The starting design is a 120-residue nanobody (VHH), modelled against a largely helical surface of a bacterial rubrerythrin diiron-binding domain-containing protein. All structures and outcomes here are computed predictions, not measurements.

Target sequence: MNVLEFAINMENDGEKYYREQAELNRDNGLFVVCSMLADDEKNHAALLKSRYENRVFDLGEGSDVNRVGNVFSGLVDVGFYEKELLGQLDFYRLAANRERESVVLYSEMLEEAKVVREKEGSRDVLLFEFLIGQEEEHLRVLEELVKLLTHAEDWVENAEFGNREPY

Starting design: EVQLVESGGGVVQPGRSLRLSCAASGFTSDYYYIHWVRQAPGKGLEWIGNIWDAGYTYYNPSLKSLVTISRDDSTNTLYLQMNSLRAEDTAIYYCARLRILLLEFVAAYWGKGTLVTVSS

Co-folded model of the target and the binder:
């Protein structure tokens, strides 16, 4: 199986994965985060497909990290500790692991592209460097979300057993 | 060193199911990519699917409805469940750690393979 075909399937499945999670959060700010992740996965699949078909492609910019920061701040401010959101923690931990695995795959593809001395290798280096950067940013977003949800979980536990001693 | 040992092959009648096993050892990381591939007589290698460390699976679209890949982390054993077997599923089945060369998956580590013969 061609590695680009594998990667296209992986990104399409990732888009579906995040799109479904966005629907579960349509009434809160995580809709924006999950939709952004899904849109990025869709773009990655399109880039890989263009490369697979040997067409010209434009790498473009990236996700707007500032929108994500605003969503996370809003969740903390309203004390959004609903059992439903805390119940999603395992999803975001699994998603972070999938992003780590994607970084490993694209890093291997990048190293192979670097040893190719033709002009196609140079184009592939740029593509895979872009994809790695995108997946590392996704990983960072998901790690921040896991951290936020873990903190909210600790806050609920502290409220049940009294305040922790101050530092 | 990674070692992969397949088992569970044999002669099976058409329409039956069969589960193959792959015992894996020598992994030093949480991240590894074990693939199932097969080679029918006189044909090239056909990729079946893989499983990642987090248990996430990918399948060859042409085989997706016929196979299931799973993993038992406690024994480092991977499984290939094959259903509704046909004569064209006669092949040597391998589990493999693959690497990338010229945008193709190629073998880095192979098992010895297990023969599946589907016949009356």
């Amino acid at each position: 199986m061609n590695v680009l075909e594998f990667a296209i399937n992986m990104e399409n499945d990732g888009e579906k994965y995040y799109r479904e999670q966005a629907e579960l959060n349509r009434d809160n700010g995580l809709f924006v985060v999950c939709s952004m992740l899904a849109d990025d996965e869709k773009n990655h699949a399109a880039l890989l497909k263009s490369r697979y078909e040997n067409r010209v492609f434009d790498l473009g910019e990236g996700s707007d990290v500032n929108r994500v920061g605003n969503v996370f701040s809003g969740l903390v401010d309203v004390g959004f500790y609903e059992k439903e959101l805390l119940g999603q923690l395992d999803f975001y931990r699994l998603a972070a692991n999938r992003e780590r695995e994607s970084v490993v795959l694209y890093s291997e593809m990048l190293e192979e592209a670097k040893v190719v001395r033709e002009k196609e290798g140079s184009r592939d280096v740029l593509l895979f460097e872009f994809l790695i950067g995108q997946e590392e940013e996704h990983l960072r977003v998901l790690e921040e979300l896991v951290k936020l949800l873990t903190h909210a979980e600790d806050w609920v536990e502290n409220a049940e057993f009294g305040n922790r001693e101050p530092y | 060193e990674v070692q992969l040992v397949e088992s569970g092959g044999g002669v099976v009648q058409p329409g039956r199911s069969l589960r193959l096993s792959c015992a894996a050892s020598g992994f030093t990381s949480d991240y590894y990519y074990i693939h199932w591939v097969r080679q029918a007589p006189g044909k090239g290698l056909e990729w079946i699917g893989n499983i990642w460390d987090a248990g996430y699976t990918y399948y060859n679209p042409s085989l997706k409805s016929l196979v299931t890949i799973s993993r038992d982390d406690s024994t480092n054993t991977l499984y290939l469940q094959m259903n509704s077997l046909r004569a064209e599923d006669t092949a040597i089945y391998y589990c493999a750690r693959l690497r990338i060369l010229l945008l193709e998956f190629v073998a880095a580590y192979w098992g010895k393979g297990t023969l599946v013969t589907v016949s009356s």

Residues are numbered sequentially along each chain, not by an antibody scheme. In the binder's CDR3, Leu103 forms a main-chain hydrogen bond with target Val3 and rests against Leu4 and Phe128, while binder Ile100, Glu104 and Phe105 also meet the target's N-terminal residues. Binder Trp47, Asn50, Trp52, Tyr58 and Phe105 surround target Phe6, and the CDR2 backbone hydrogen-bonds to target Glu101. Each design is built on and compared with the best so far, called the incumbent.

The A54S variant is predicted to bind more tightly than the starting design and becomes the incumbent. This CDR2 position keeps its backbone hydrogen bond to target Glu101 and adds one from the serine hydroxyl. A small donor beside the carboxylate plausibly outweighs the accompanying loss of binder Asp53's backbone bond to the same residue.

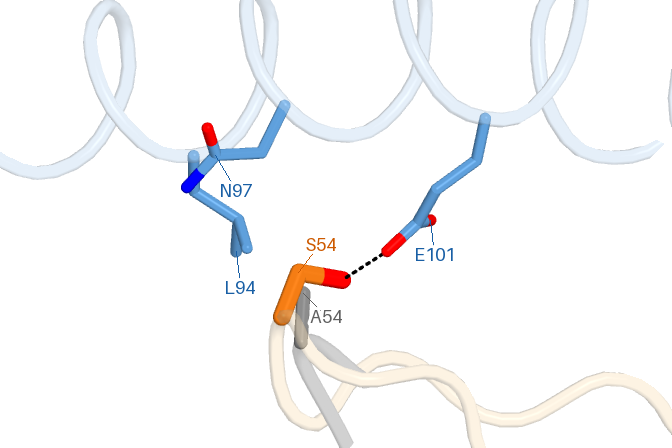
A54S beside target Leu94, Asn97 and Glu101, with the old side chain gray, the new one orange and target residues blue. Here and below, any dashes link polar atoms that lie close in one sampled model; the discussion ignores those that don't recur across predictions.

Substitution Y56F, also in CDR2, is predicted to outperform the incumbent by a wide margin and is retained. In the incumbent, tyrosine lies against target Tyr17 and Arg98 and hydrogen-bonds to the arginine. Phenylalanine gives up that bond, keeps both neighbours and adds target Leu94, suggesting that nonpolar packing matters more here than the hydroxyl.

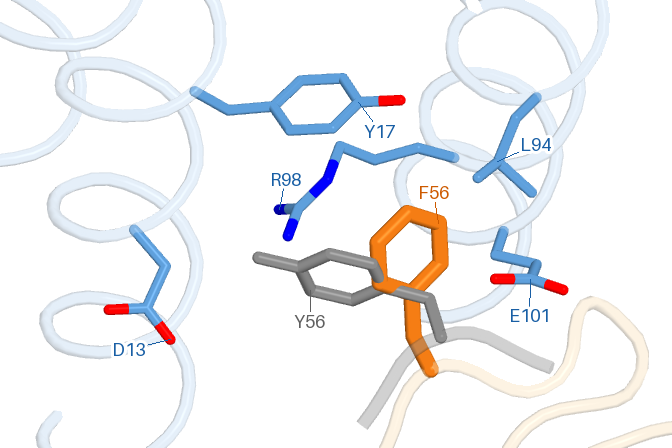
Y56F with target Asp13, Tyr17, Leu94, Arg98 and Glu101.

Assessed with Y32L/W52Y/L103F, the binder is predicted to underperform the incumbent. Leu32 in CDR1 loses most of the tyrosine's contact with target Val104, while binder Tyr52 still meets target Phe6 and Glu101. Binder Phe103 preserves the contacts with target Val3 and Phe128 but trades Leu4 for Met109 and Asp124. The decline cannot be assigned to any one substitution.

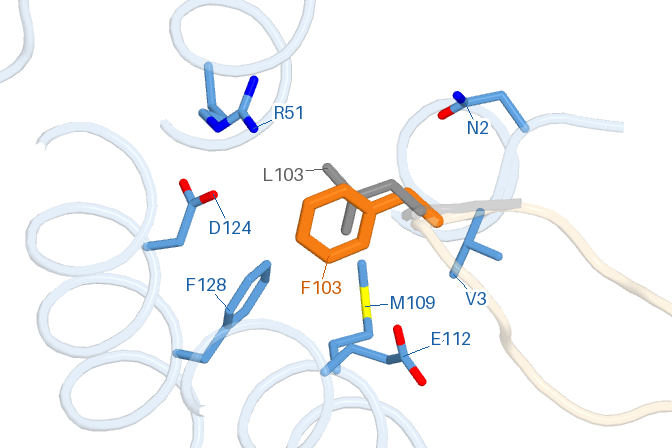
L103F with target Asn2, Val3, Arg51, Met109, Glu112, Asp124 and Phe128.

The S54E variant is expected to bind far less tightly than the incumbent. Both of the serine's hydrogen bonds to target Glu101 disappear, and the glutamate lies against target Asn97 instead. The longer, negatively charged side chain is probably repelled by Glu101. A new backbone bond from binder Tyr59 to target Asn9 does not compensate.

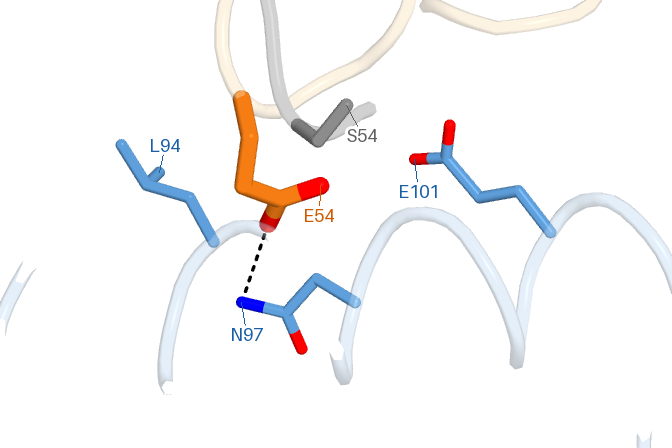
S54E with target Leu94, Asn97 and Glu101.

Substitution E104D in CDR3 ranks below the incumbent in the predictions. Glutamate packs against target Asn2 and hydrogen-bonds to both its side chain and backbone, whereas aspartate only grazes the target's first three residues. The charge is unchanged, so the likely cause is the reach lost with one methylene group.

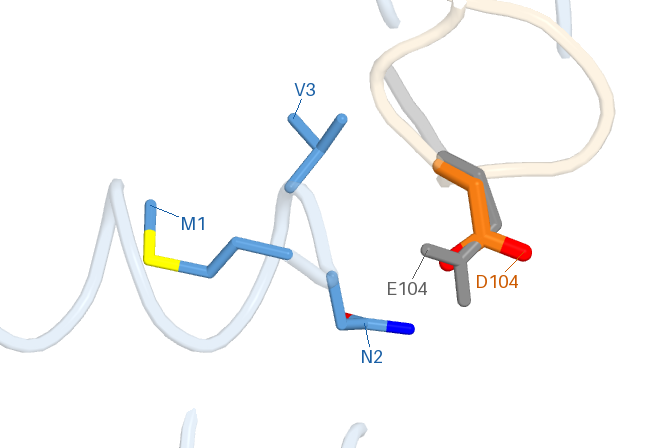
E104D with target Met1, Asn2 and Val3.

With F56E, the binder is computed to fall far short of the incumbent. Glutamate forms a salt bridge with target Arg98 and still touches Leu94, but the contact with target Tyr17 is gone. As with tyrosine at this position, a polar bond to the arginine appears less valuable than the fit of a wholly nonpolar ring.

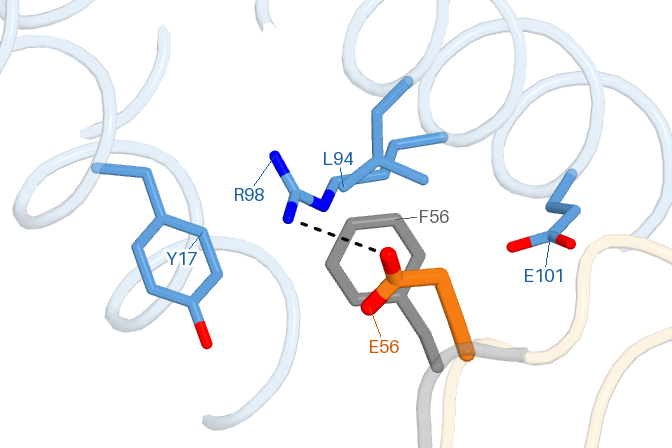
F56E with target Tyr17, Leu94, Arg98 and Glu101.

The Y58Q/L102G/A108D variant is predicted to bind more tightly than the incumbent, and all three substitutions are carried forward. In CDR2, Gln58 stays against target Phe6 and Met10, exchanging the tyrosine's hydrogen bond to target Arg98 for one to the Phe6 backbone. In CDR3, Gly102 keeps the backbone bond to target Glu112, and position 108 makes no persistent contact before or after.

Elsewhere, binder Tyr32, His35 and Trp52 gain contacts with target Glu108, Phe6 and Leu105, respectively. Binder Ile100 loses target Glu108 and Met109, and binder Glu104 loses its bond to the target Asn2 backbone. The interface seems to resettle broadly, and no single substitution can be credited.

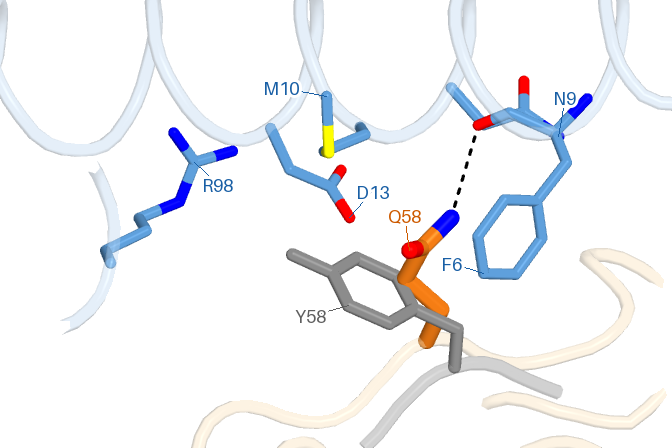
Y58Q with target Phe6, Asn9, Met10, Asp13 and Arg98.

Substitution W52F in CDR2 roughly matches the incumbent in the predictions and is not adopted. The smaller ring keeps target Phe6 and Glu101 but no longer reaches Met10 or Leu105. Binder Gln58 gains a hydrogen bond to the target Met10 backbone, while binder Tyr32 loses its bond to target Glu108. An aromatic ring spanning Phe6 and Glu101 may be sufficient.

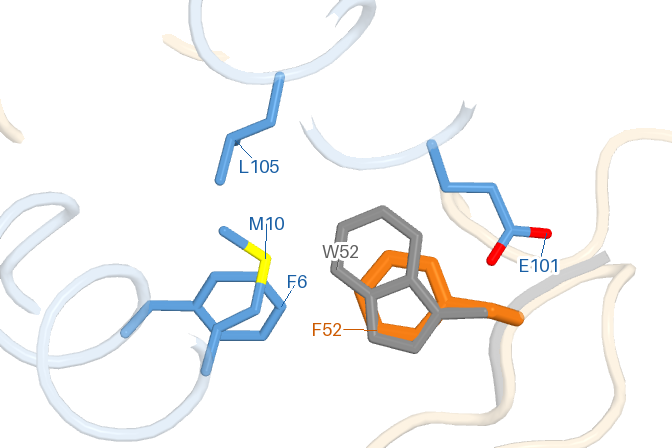
W52F with target Phe6, Met10, Glu101 and Leu105.

Assessed with D53E, the binder is predicted to perform like the incumbent, which stays in place. This CDR2 residue bonds to target Glu101 through its backbone, a contact present again in the incumbent and preserved with glutamate. That may explain why side-chain length matters little. Binder Tyr32 again loses its bond to target Glu108.

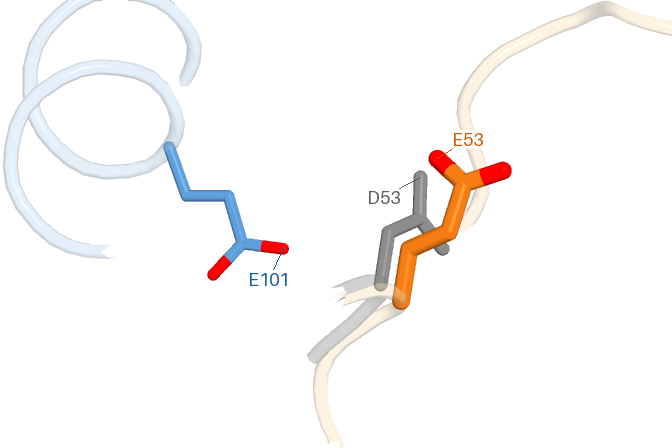
D53E with target Glu101.

The W52F/Q58F/L103D variant is expected to bind much less tightly than the incumbent. Binder Phe52 loses target Met10 and Leu105, and binder Phe58 adds contact with target Asn9 but cannot bond to the Phe6 backbone. Binder Asp103 keeps its main-chain bonds yet abandons target Leu4 and Phe128, while binder Phe56 loses target Tyr17 and Leu94. Since W52F alone is tolerated, suspicion falls on the other substitutions or their combination. A charge facing the nonpolar Leu4 and Phe128 is a plausible cost, though it is not tested alone.

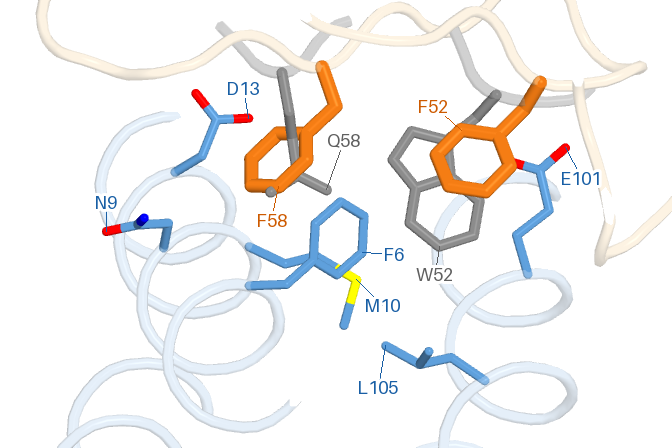
Q58F and W52F with target Phe6, Asn9, Met10, Asp13, Glu101 and Leu105.

Substitution G102A in CDR3 is computed to underperform the incumbent. Both residues make the same backbone hydrogen bond to target Glu112, so the contacts do not explain the result. Glycine may allow a loop conformation that is less accessible to residues with a side chain.

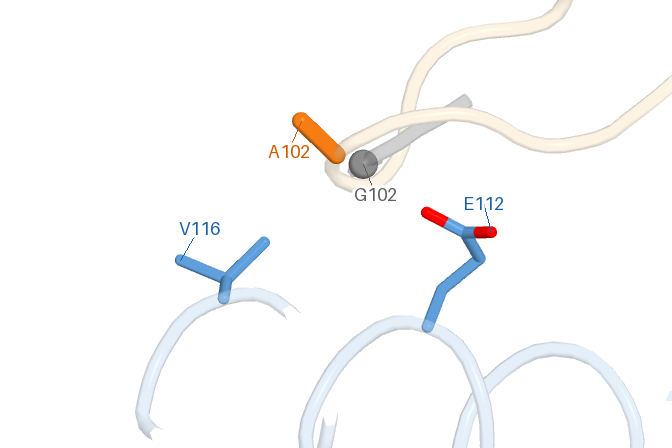
G102A with target Glu112 and Val116.

With Y32R in CDR1, the binder's predicted performance is level with the incumbent's, and tyrosine is kept. The tyrosine rests on target Val104 and hydrogen-bonds to target Glu108. Arginine only brushes Val104 and, despite its charge, forms no salt bridge with Glu108. The lost contacts appear to contribute little.

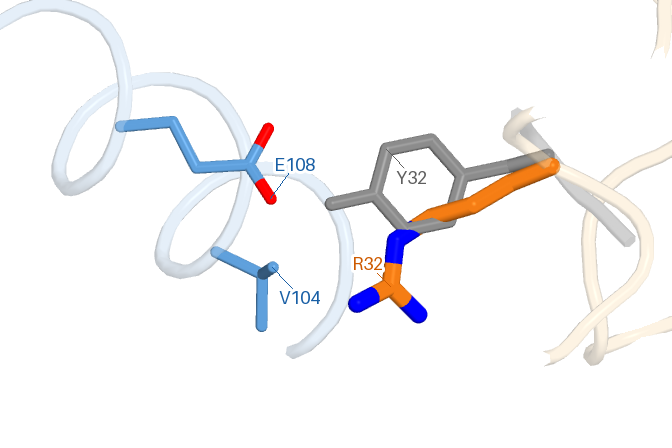
Y32R with target Val104 and Glu108.

The Y32M variant is predicted to bind about as tightly as the incumbent and does not replace it. Methionine makes only glancing contact with target Val104 and has no bond to target Glu108. Similar results with a charged and a nonpolar side chain suggest that this position is permissive.

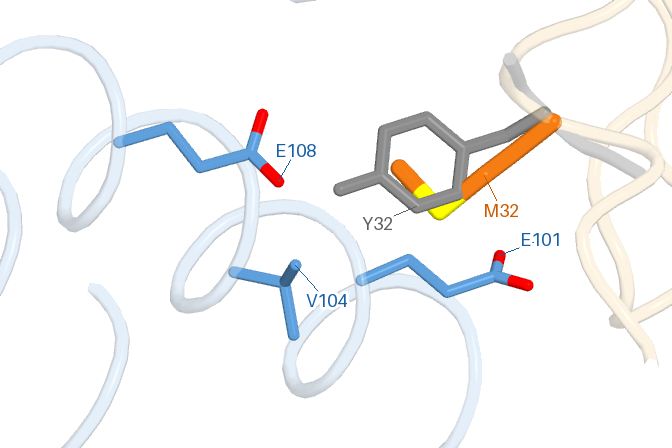
Y32M with target Glu101, Val104 and Glu108.

Substitution W52H trails the incumbent in the predictions. Histidine gains a hydrogen bond to target Glu101 but loses Phe6, Met10 and Leu105. Binder Asn50 also parts from target Phe6, and binder Gln58 loses its bond to that residue's backbone. Because phenylalanine at position 52 keeps Phe6 and is tolerated, looser packing around Phe6 is the likeliest explanation.

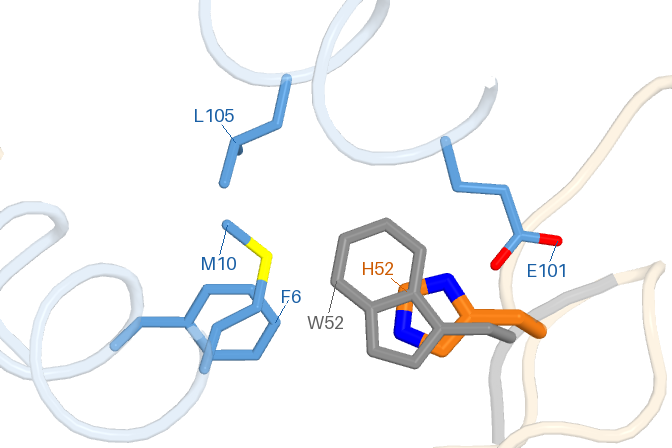
W52H with target Phe6, Met10, Glu101 and Leu105.

Assessed with H35N/L101F/E104G, the binder is predicted to underperform the incumbent severely. Asn35 in CDR1 loses the histidine's contact with target Phe6. In CDR3, Gly104 loses the hydrogen bond to target Asn2, while position 101 only skims target Glu112 with either side chain. Binder Tyr32 and Tyr33 also lose their bonds to target Glu108. The E104D result suggests that removing the glutamate contributes, but its share cannot be separated.

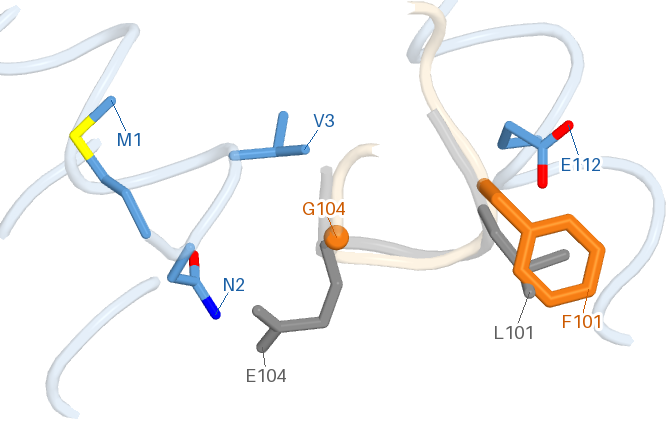
E104G and L101F with target Met1, Asn2, Val3 and Glu112.

The best design of the series carries A54S/Y56F/Y58Q/L102G/A108D. It is predicted to far outperform the starting design, and its interface is modelled with confidence.

Final design: EVQLVESGGGVVQPGRSLRLSCAASGFTSDYYYIHWVRQAPGKGLEWIGNIWDSGFTQYNPSLKSLVTISRDDSTNTLYLQMNSLRAEDTAIYYCARLRILGLEFVADYWGKGTLVTVSS

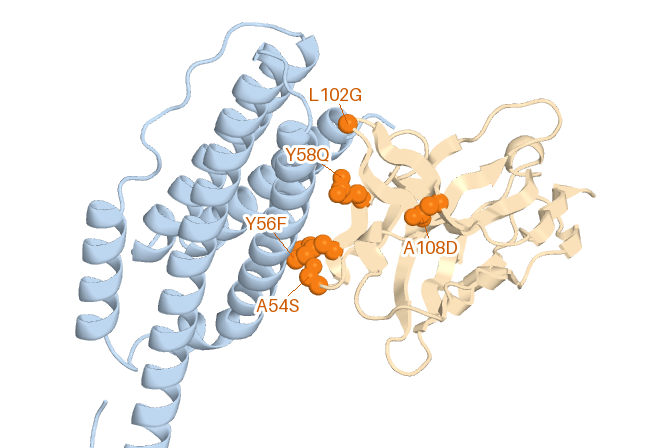
The final complex, with the target pale blue, the binder pale orange and side chains that differ from the start as orange spheres.

Against this target, the predictions favor nonpolar packing supported by well-placed hydrogen bonds. In CDR2, they favor phenylalanine at 56 against target Tyr17, Leu94 and Arg98, a small donor such as serine at 54 beside target Glu101, and tryptophan or phenylalanine at 52 against target Phe6. In CDR3, they prefer glycine to alanine at 102, and glutamate at 104, long enough to reach target Asn2. Binder Gln58, beside target Phe6 and Met10, and binder Leu103, against target Leu4 and Phe128, also belong to the favored interface, although their support comes only from combined substitutions. Binder position 32 tolerates arginine or methionine, and 53 accepts either acid. The predictions disfavor glutamate at binder positions 54 and 56, a shorter side chain at 104, and giving up hydrophobic ring contacts at 52 or 56 for a hydrogen bond or salt bridge.